Engineer: The target is a HIT-like protein from Tuber, with this sequence: MLHPLEAFKDEEFLERVRTDAEELKGLVARELRRKICGGGAAASGEGVNWGAEVRVGVHAGPSMNHLHVHVISREGFSDRVKKRVHYNSFNTAFFVPLDELPLRTDDPRWEHHERARLLKMDYTCWRCGRGFKNSFAGIKQHVAEEFVEWKKALVEAGGGGDGRATSSFDASSSSG

The starting minibinder is: QKTIFIHLKLDYVPTKDGKQKLEIYVVIPTKDKDDPVFIPLYSPGGKERIEELLRNMIDALYF

The predicted pose of the binder on its target:
Amino acid sequence: MLHPLEAFKDEEFLERVRTDAEELKGLVARELRRKICGGGAAASGEGVNWGAEVRVGVHAGPSMNHLHVHVISREGFSDRVKKRVHYNSFNTAFFVPLDELPLRTDDPRWEHHERARLLKMDYTCWRCGRGFKNSFAGIKQHVAEEFVEWKKALVEAGGGGDGRATSSFDASSSSG
Amino acid sequence: QKTIFIHLKLDYVPTKDGKQKLEIYVVIPTKDKDDPVFIPLYSPGGKERIEELLRNMIDALYF
Repeated sequence: MLHPLEAFKDEEFLERVRTDAEELKGLVARELRRKICGGGAAASGEGVNWGAEVRVGVHAGPSMNHLHVHVISREGFSDRVKKRVHYNSFNTAFFVPLDELPLRTDDPRWEHHERARLLKMDYTCWRCGRGFKNSFAGIKQHVAEEFVEWKKALVEAGGGGDGRATSSFDASSSSG
Repeated sequence: QKTIFIHLKLDYVPTKDGKQKLEIYVVIPTKDKDDPVFIPLYSPGGKERIEELLRNMIDALYF
């Protein structure tokens, strides 16, 4: 059983893993830019820090037989997420970014009680922080709406409208 | 399906000289939930293949 927080006390190991994870993060970021803004499309994506839309980190608790470093796009939700523990493992402080490692010795996440609390938290939106208590249907619908807004914001930031016919966007605000 | 969820898995594998070697796999989900594709990062041509499969996955995950 490997505990990611313990394994990454070894700074030489951490630096090796960080180098490899940053390379993969760059590949993911480039493909996100292409998909969201590109494809012969609407926006260049040049004004966006696409790396910031890719999360690289570990879970605060031990994994079974393998050390996992997750490299995931920012929306942090999929149809495969069906349980509070799974949602919260990626969408609370239970997900520890690589750049926070080695973890400070006084960090609450060293304590089993804090890690268990994080996994049991009420559903909270990763983007806006709104709470949904125990309603999986509520958080699922809300995150789907946030995904649309996240994409829209990235297109707007990355293209300045030049690739997507700015006049069409402006026309949605007719005098009506 | 519109949600993107991509994983990197690290395998800490012992070697014959008593040291440990880090193996990195990109885990790419498929239509069959039980059958993800694992690509070793350090294989010959592995990074190019990872980029191709990642592109294909992202293209397929969409609205």

Analyst: Every structure and outcome here comes from computation, with no measured affinity behind it.

Engineer: What do H7L and L8M do to the binder?

Analyst: This mutant outperforms the start in silico and becomes the working design. Both edits lie in the binder's first strand. Leu8 touches target Leu24, whereas the flexible Met8 also reaches Asp20, Ala21 and Val69, and forms a backbone hydrogen bond with Val69. Leu7 gives up histidine's contacts with target His70 and Phe90 to rest against His68. Fuller packing at position 8 may explain the gain, but the edits come together.

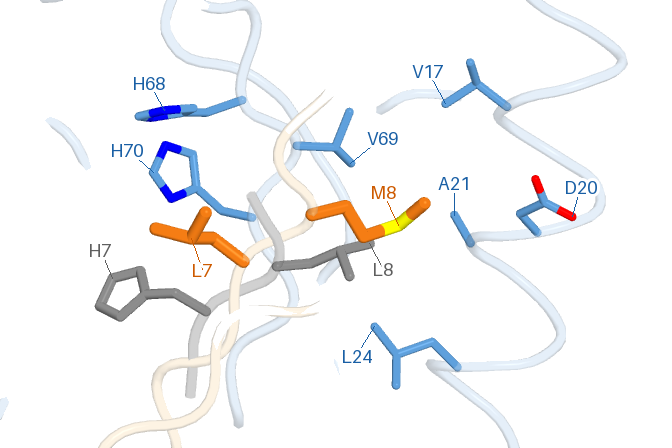
L8M and H7L near target Asp20, Leu24, His68 and Val69, with old side chains gray, new ones orange and target residues blue. Here and below, any dashes link polar atoms that lie close in one sampled model; the discussion ignores those that don't recur across predictions.

Engineer: What about L7N with K33E?

Analyst: Predicted binding is about the same, so the working design stays. Asn7 keeps the contact with target His68 and adds a hydrogen bond to His70, while Glu33, in a binder loop, only grazes target Arg80. Position 7 seems to accept polar as well as nonpolar side chains.

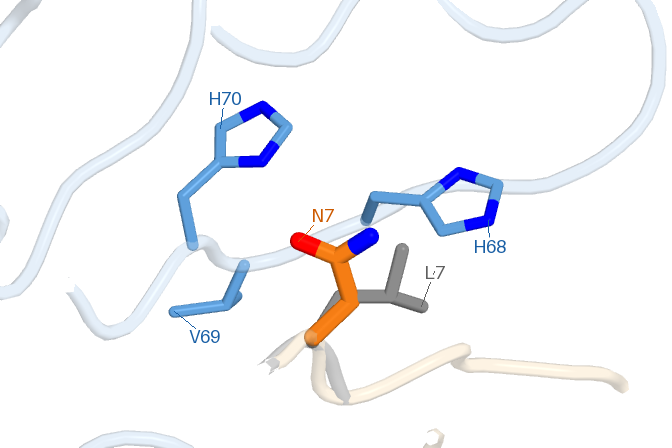
L7N beside target His68, Val69 and His70.

Engineer: And M8W with R55D?

Analyst: That pair is predicted to destabilize the complex severely and is dropped. No reliable bound arrangement emerges, so the new contacts are unknown. Tryptophan may be too bulky for Met8's space between target Leu24 and Val69. In the binder's helix, aspartate would put a negative charge where Arg55 lies against target Glu31. Either could be responsible.

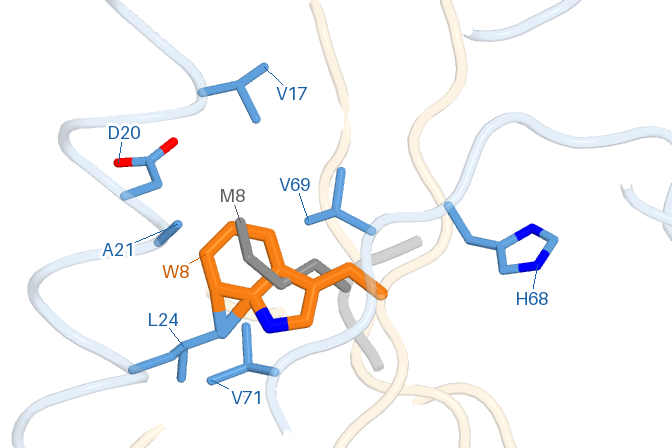
M8W with target Asp20, Ala21, Leu24 and Val69.

Engineer: How does L10Y fare alone?

Analyst: It is predicted to bind more tightly and joins the working design. Like leucine, this first-strand tyrosine touches target Val17 and Leu67 and keeps a backbone hydrogen bond with Leu67. It trades Phe13 for Val69 and adds a hydrogen bond to target Asp20. A ring with a hydroxyl tip plausibly suits a hydrophobic patch bordered by an acid.

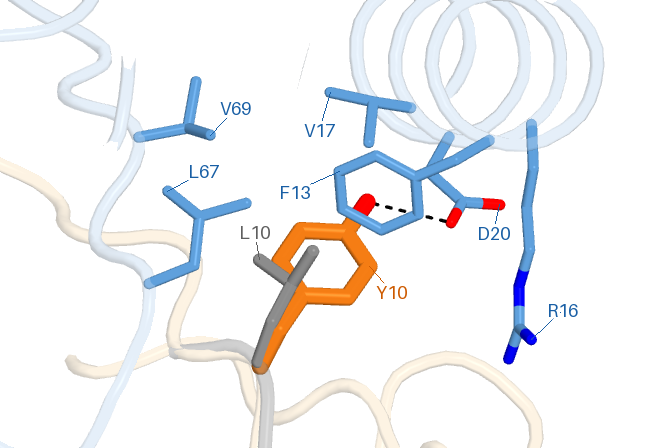
L10Y among target Phe13, Val17, Asp20, Leu67 and Val69.

Engineer: What happens with F5V, D34W and L54F?

Analyst: The mutant underperforms in silico and is set aside. In the first strand, Phe5 touches target Ile72 and Phe90, but the shorter valine reaches only Ile72. Binder residue 34 has no lasting target contact either way. In the helix, Phe54 retains target Leu27 and Val28 and adds Glu31. Losing the ring at position 5 is a possible cause, though it isn't isolated.

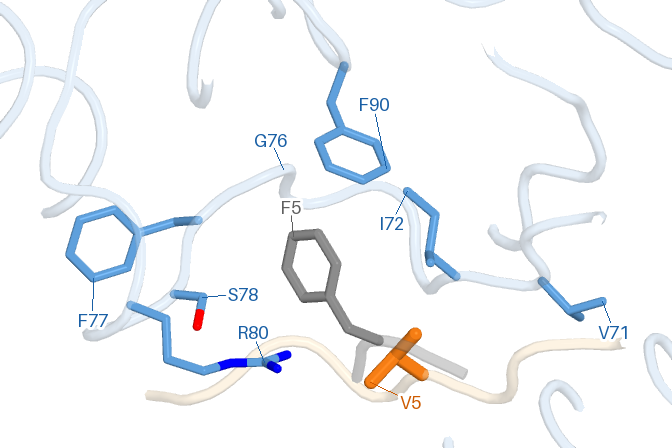
F5V near target Ile72 and Phe90.

Engineer: Suppose L54F comes with T3I instead?

Analyst: The pair is expected to make little difference, and neither edit is kept. Near the binder's N-terminus, Ile3 touches target Phe77 and Ser78 but lacks threonine's hydrogen bond to the Phe77 backbone. Phe54 again adds target Glu31. It seems tolerated, which points toward the other edits in the previous mutant.

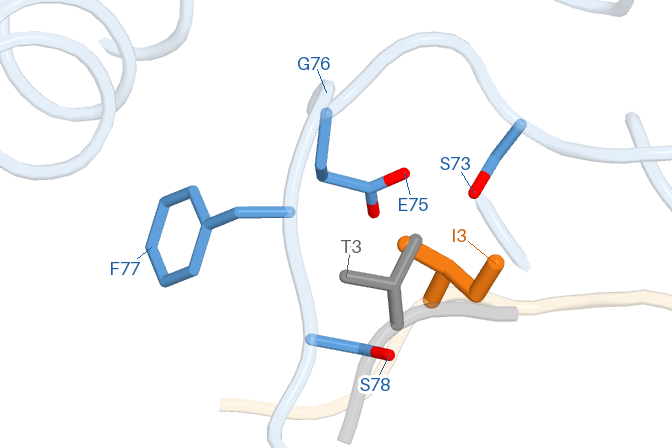
T3I beside target Glu75, Gly76, Phe77 and Ser78.

Engineer: What do Y42T and Y62L give?

Analyst: They give what is expected to be a weaker binder, so the working design stands. Both remove loop tyrosines. Tyr42 lies against target Asp20 and hydrogen bonds to it, while threonine makes no steady contact. Tyr62 spans target Lys35, Ile36, Phe147 and Lys151, while leucine only brushes Phe147. The smaller side chains probably lack the reach.

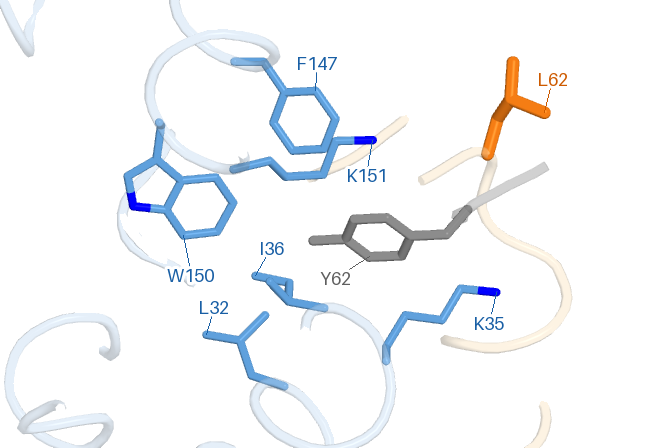
Y62L near target Lys35, Ile36, Phe147 and Lys151.

Engineer: And Q1L with D34Y?

Analyst: In silico it performs on a par with the working design, which stays. Gln1 only skims target Ser78 and Asp79. Leu1 settles against Phe77, Val143 and Phe147 and forms a backbone hydrogen bond with Asp79, while binder Tyr34 stays off the target. The extra contacts don't explain the flat result.

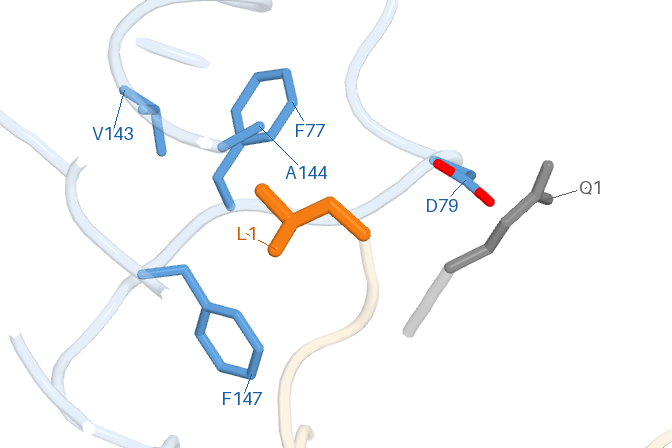
Q1L near target Phe77, Asp79, Val143 and Phe147, with the old binder laid onto the new pose.

Engineer: What about I6H and R55K?

Analyst: This mutant is predicted to bind far more weakly and is discarded. His6 keeps the strand's backbone hydrogen bond with target Val71 but sets a polar ring against Val28, probably a poor match for that hydrophobic spot. Lys55 still touches target Arg34 but loses arginine's packing and salt bridge with Glu31, despite the same charge. Both may contribute.

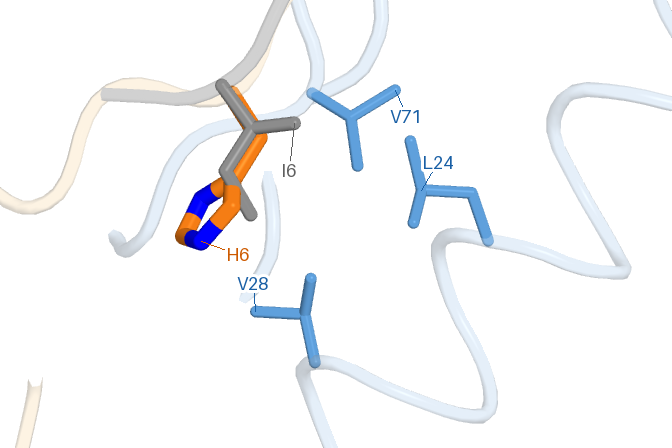
I6H beside target Leu24, Val28 and Val71.

Engineer: How do F5Y, I6A and I24P do together?

Analyst: They are predicted to stabilize the complex, and all enter the working design. Tyr5 retains target Ile72 and Phe90 and adds packing and a hydrogen bond with His70. Ala6 keeps the backbone bond with target Val71 and touches Leu24. In the second strand, Pro24 contacts target Asp20 as isoleucine does, and binder Glu23 gains a salt bridge with target Arg16. Tyrosine's hydroxyl and a snugger fit around alanine may help, but the credit can't be divided.

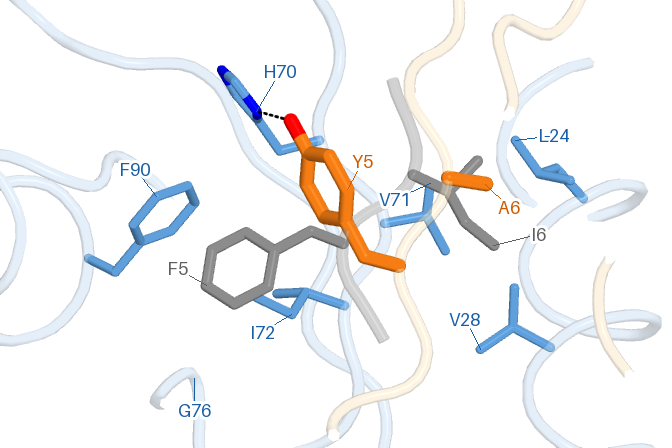
F5Y and I6A with target Leu24, His70, Val71, Ile72 and Phe90.

Engineer: What comes of K2R, I4M and M8Y?

Analyst: The combination is expected to hurt badly and is not adopted. Tyr8 touches target Leu24 and Val71 but loses methionine's contacts with Asp20, Ala21 and Val69, including the backbone bond. Just before the strand, Met4 reaches target Leu32 and Lys35 but gives up Val28, Glu31 and the backbone-to-backbone bond with Ser73. Arg2 loses lysine's faint contacts. Together, the changes suggest loosened pairing with the target's strand.

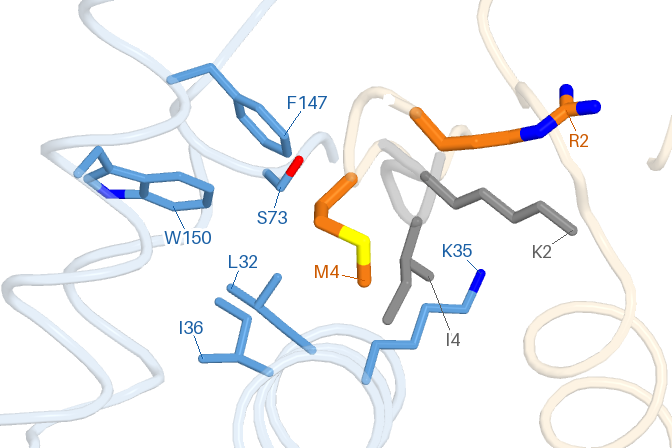
I4M and K2R near target Leu32, Lys35, Ser73 and Phe147, with the old binder laid onto the new pose.

Engineer: And T3P with L61I?

Analyst: A stronger binder is expected, and this becomes the working design. Pro3 keeps threonine's contact with target Ile72 and swaps Glu75 for Ser78, while binder Ile4 gains packing against target Ser73. In the C-terminal loop, Ile61 reaches target Phe90, where leucine has no steady partner. Proline may stiffen the approach to the strand and isoleucine may add hydrophobic burial, though neither is tested alone.

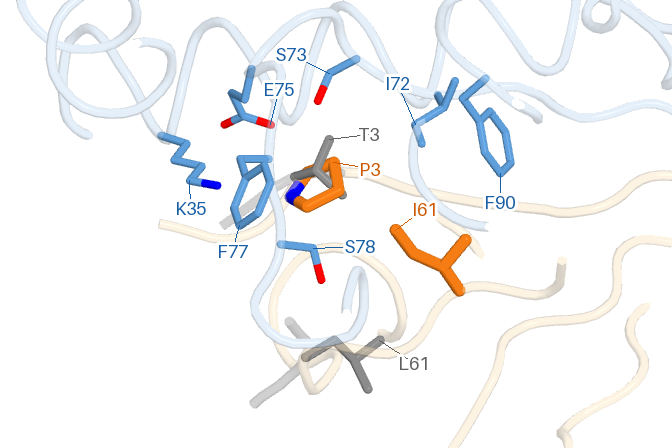
T3P and L61I with target Ile72, Glu75, Ser78 and Phe90.

Engineer: What do K2H and Y42K change?

Analyst: Predicted binding hardly moves, so neither is carried forward. His2 keeps the hydrogen bond to target Lys35, which uses the binder's backbone. Lys42 replaces tyrosine's packing and hydrogen bond with salt bridges to target Asp20 and Glu23. A long, positive side chain seems a workable alternative at this acidic patch, although binder Glu23 and Arg55 lose their salt bridges.

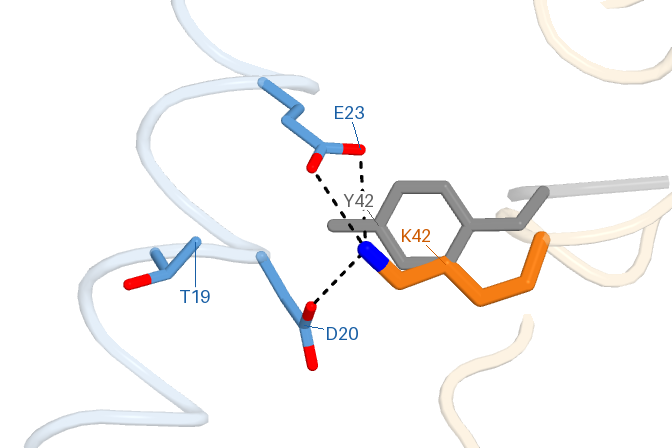
Y42K beside target Thr19, Asp20 and Glu23.

Engineer: What if K2H is paired with K47R?

Analyst: That is also neutral in silico, leaving the working design unchanged. His2 behaves as before. In the binder's helix, Arg47 preserves lysine's salt bridge with target Glu23 and its contact with Leu27, and lies more closely against Glu23. Either positive side chain appears to serve.

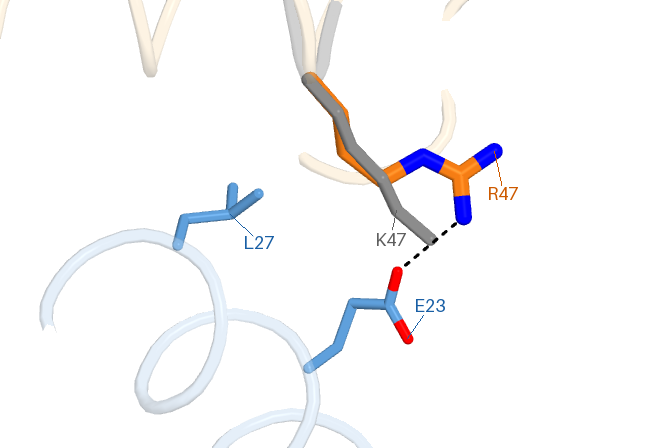
K47R next to target Glu23 and Leu27.

Engineer: How about M8F, Y42S and F63M?

Analyst: This mutant underperforms by a wide margin in silico and is dropped. Phe8 keeps methionine's partners and adds target Val71, so lost contacts there don't explain it. Ser42, however, loses target Asp20 and Glu23. Terminal Phe63 nestles among target Arg80, Val81, His86 and Phe90, whereas methionine only grazes Arg80. Those losses could account for the drop, with any strain from Phe8 unresolved.

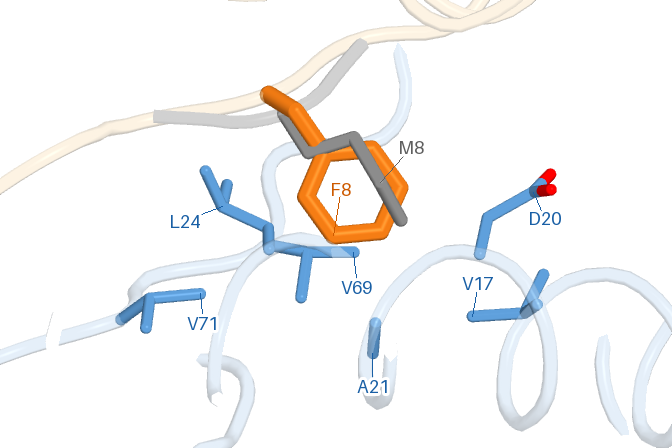
M8F among target Asp20, Ala21, Leu24, Val69 and Val71.

Engineer: And Q1I with I61D?

Analyst: Weaker binding is predicted, so the working design stays. Ile1 extends glutamine's contact with target Phe147 to Glu75, Phe77 and Ala144, and hydrogen bonds to Asp79 through its backbone. Asp61 leaves target Phe90 and scarcely reaches Arg80, and binder Asp59 loses its bond to the Asp79 backbone. Since leucine at position 1 seems tolerated, replacing hydrophobic Ile61 with an acid is the likelier cause.

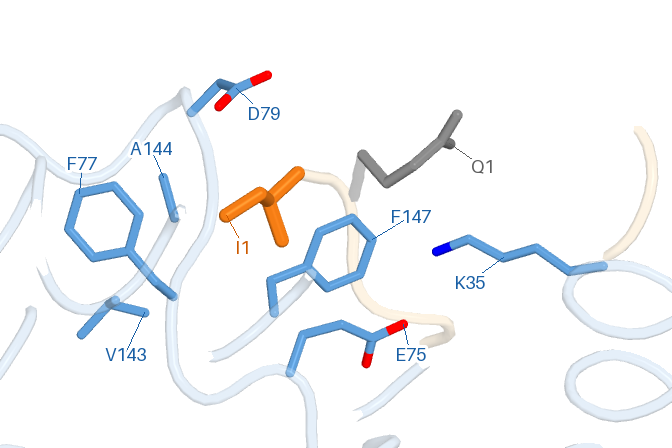
Q1I near target Glu75, Phe77, Asp79, Ala144 and Phe147.

Engineer: What does K19E do alone?

Analyst: It is expected neither to help nor to hurt, and is not kept. This second-strand position has no steady target contact with either charge, which probably explains the indifference.

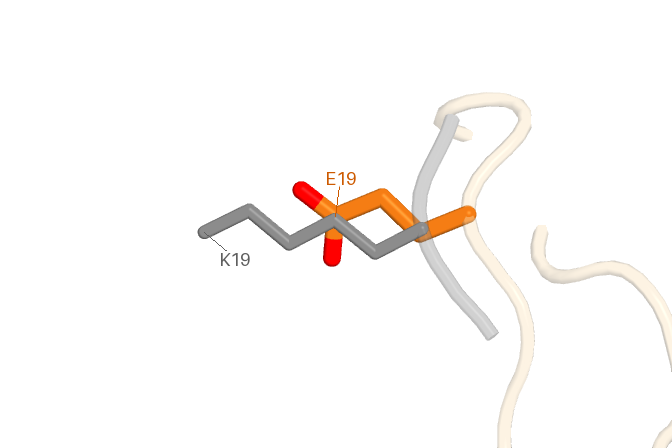
K19E, with no target residue close enough to be drawn.

Engineer: What about K2V, K21L and I50V?

Analyst: They are predicted to destabilize the complex and are left out. Val2 keeps the backbone bond to target Lys35, second-strand residue 21 remains off the target, and Val50 in the helix still touches target Leu27. These contacts don't explain the decline. An indirect shift is possible, since binder Ile61 loses target Phe90 and binder Asp59 loses its bond to target Asp79.

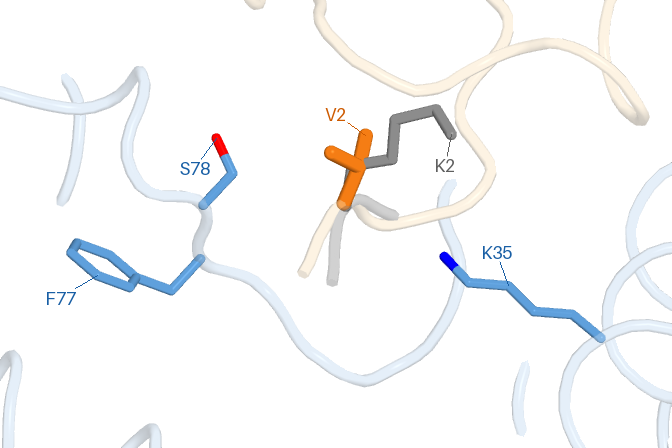
K2V near target Lys35, Phe77 and Ser78.

Engineer: Which design is best overall?

Analyst: The one carrying T3P, F5Y, I6A, H7L, L8M, L10Y, I24P and L61I. It far outperforms the start in silico, and its modelled interface is confident. Its sequence is: QKPIYALMKYDYVPTKDGKQKLEPYVVIPTKDKDDPVFIPLYSPGGKERIEELLRNMIDAIYF

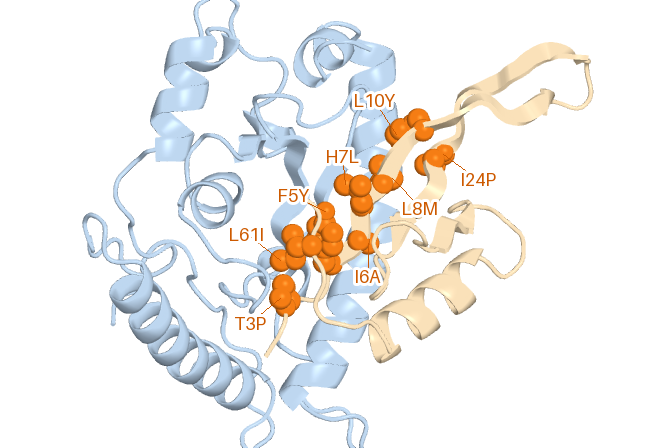
The whole final complex, with the target pale blue, the binder pale orange and side chains that differ from the start as orange spheres.

Engineer: So what does this target want from a binder?

Analyst: The predictions favor backbone pairing of binder Ile4, Ala6 and Met8 with target Ser73, Val71 and Val69. Along that stretch they favor a branched hydrophobe at 4, a small side chain at 6, flexible methionine at 8, and tyrosines at 5 and 10 that hydrogen bond to target His70 and Asp20. Proline at 3 fits just ahead of it.

Against the target's helix, they favor tyrosine or lysine at binder position 42 for Asp20 and Glu23, a positive charge at 47, hydrophobes at 50 and 54 for Leu27 and Val28, and arginine at 55 for Glu31. At the binder's tail, Ile61 and Phe63 cover target Phe90.

The changes to avoid are aromatic rings at 8, histidine at 6, short side chains at 5 or 42, an acid at 61, and replacing Arg55, Tyr62 or Phe63. Each appears only alongside other edits, so these warnings are inferences. Extra contacts at position 1 and reversing the charge at 19 bring no predicted gain.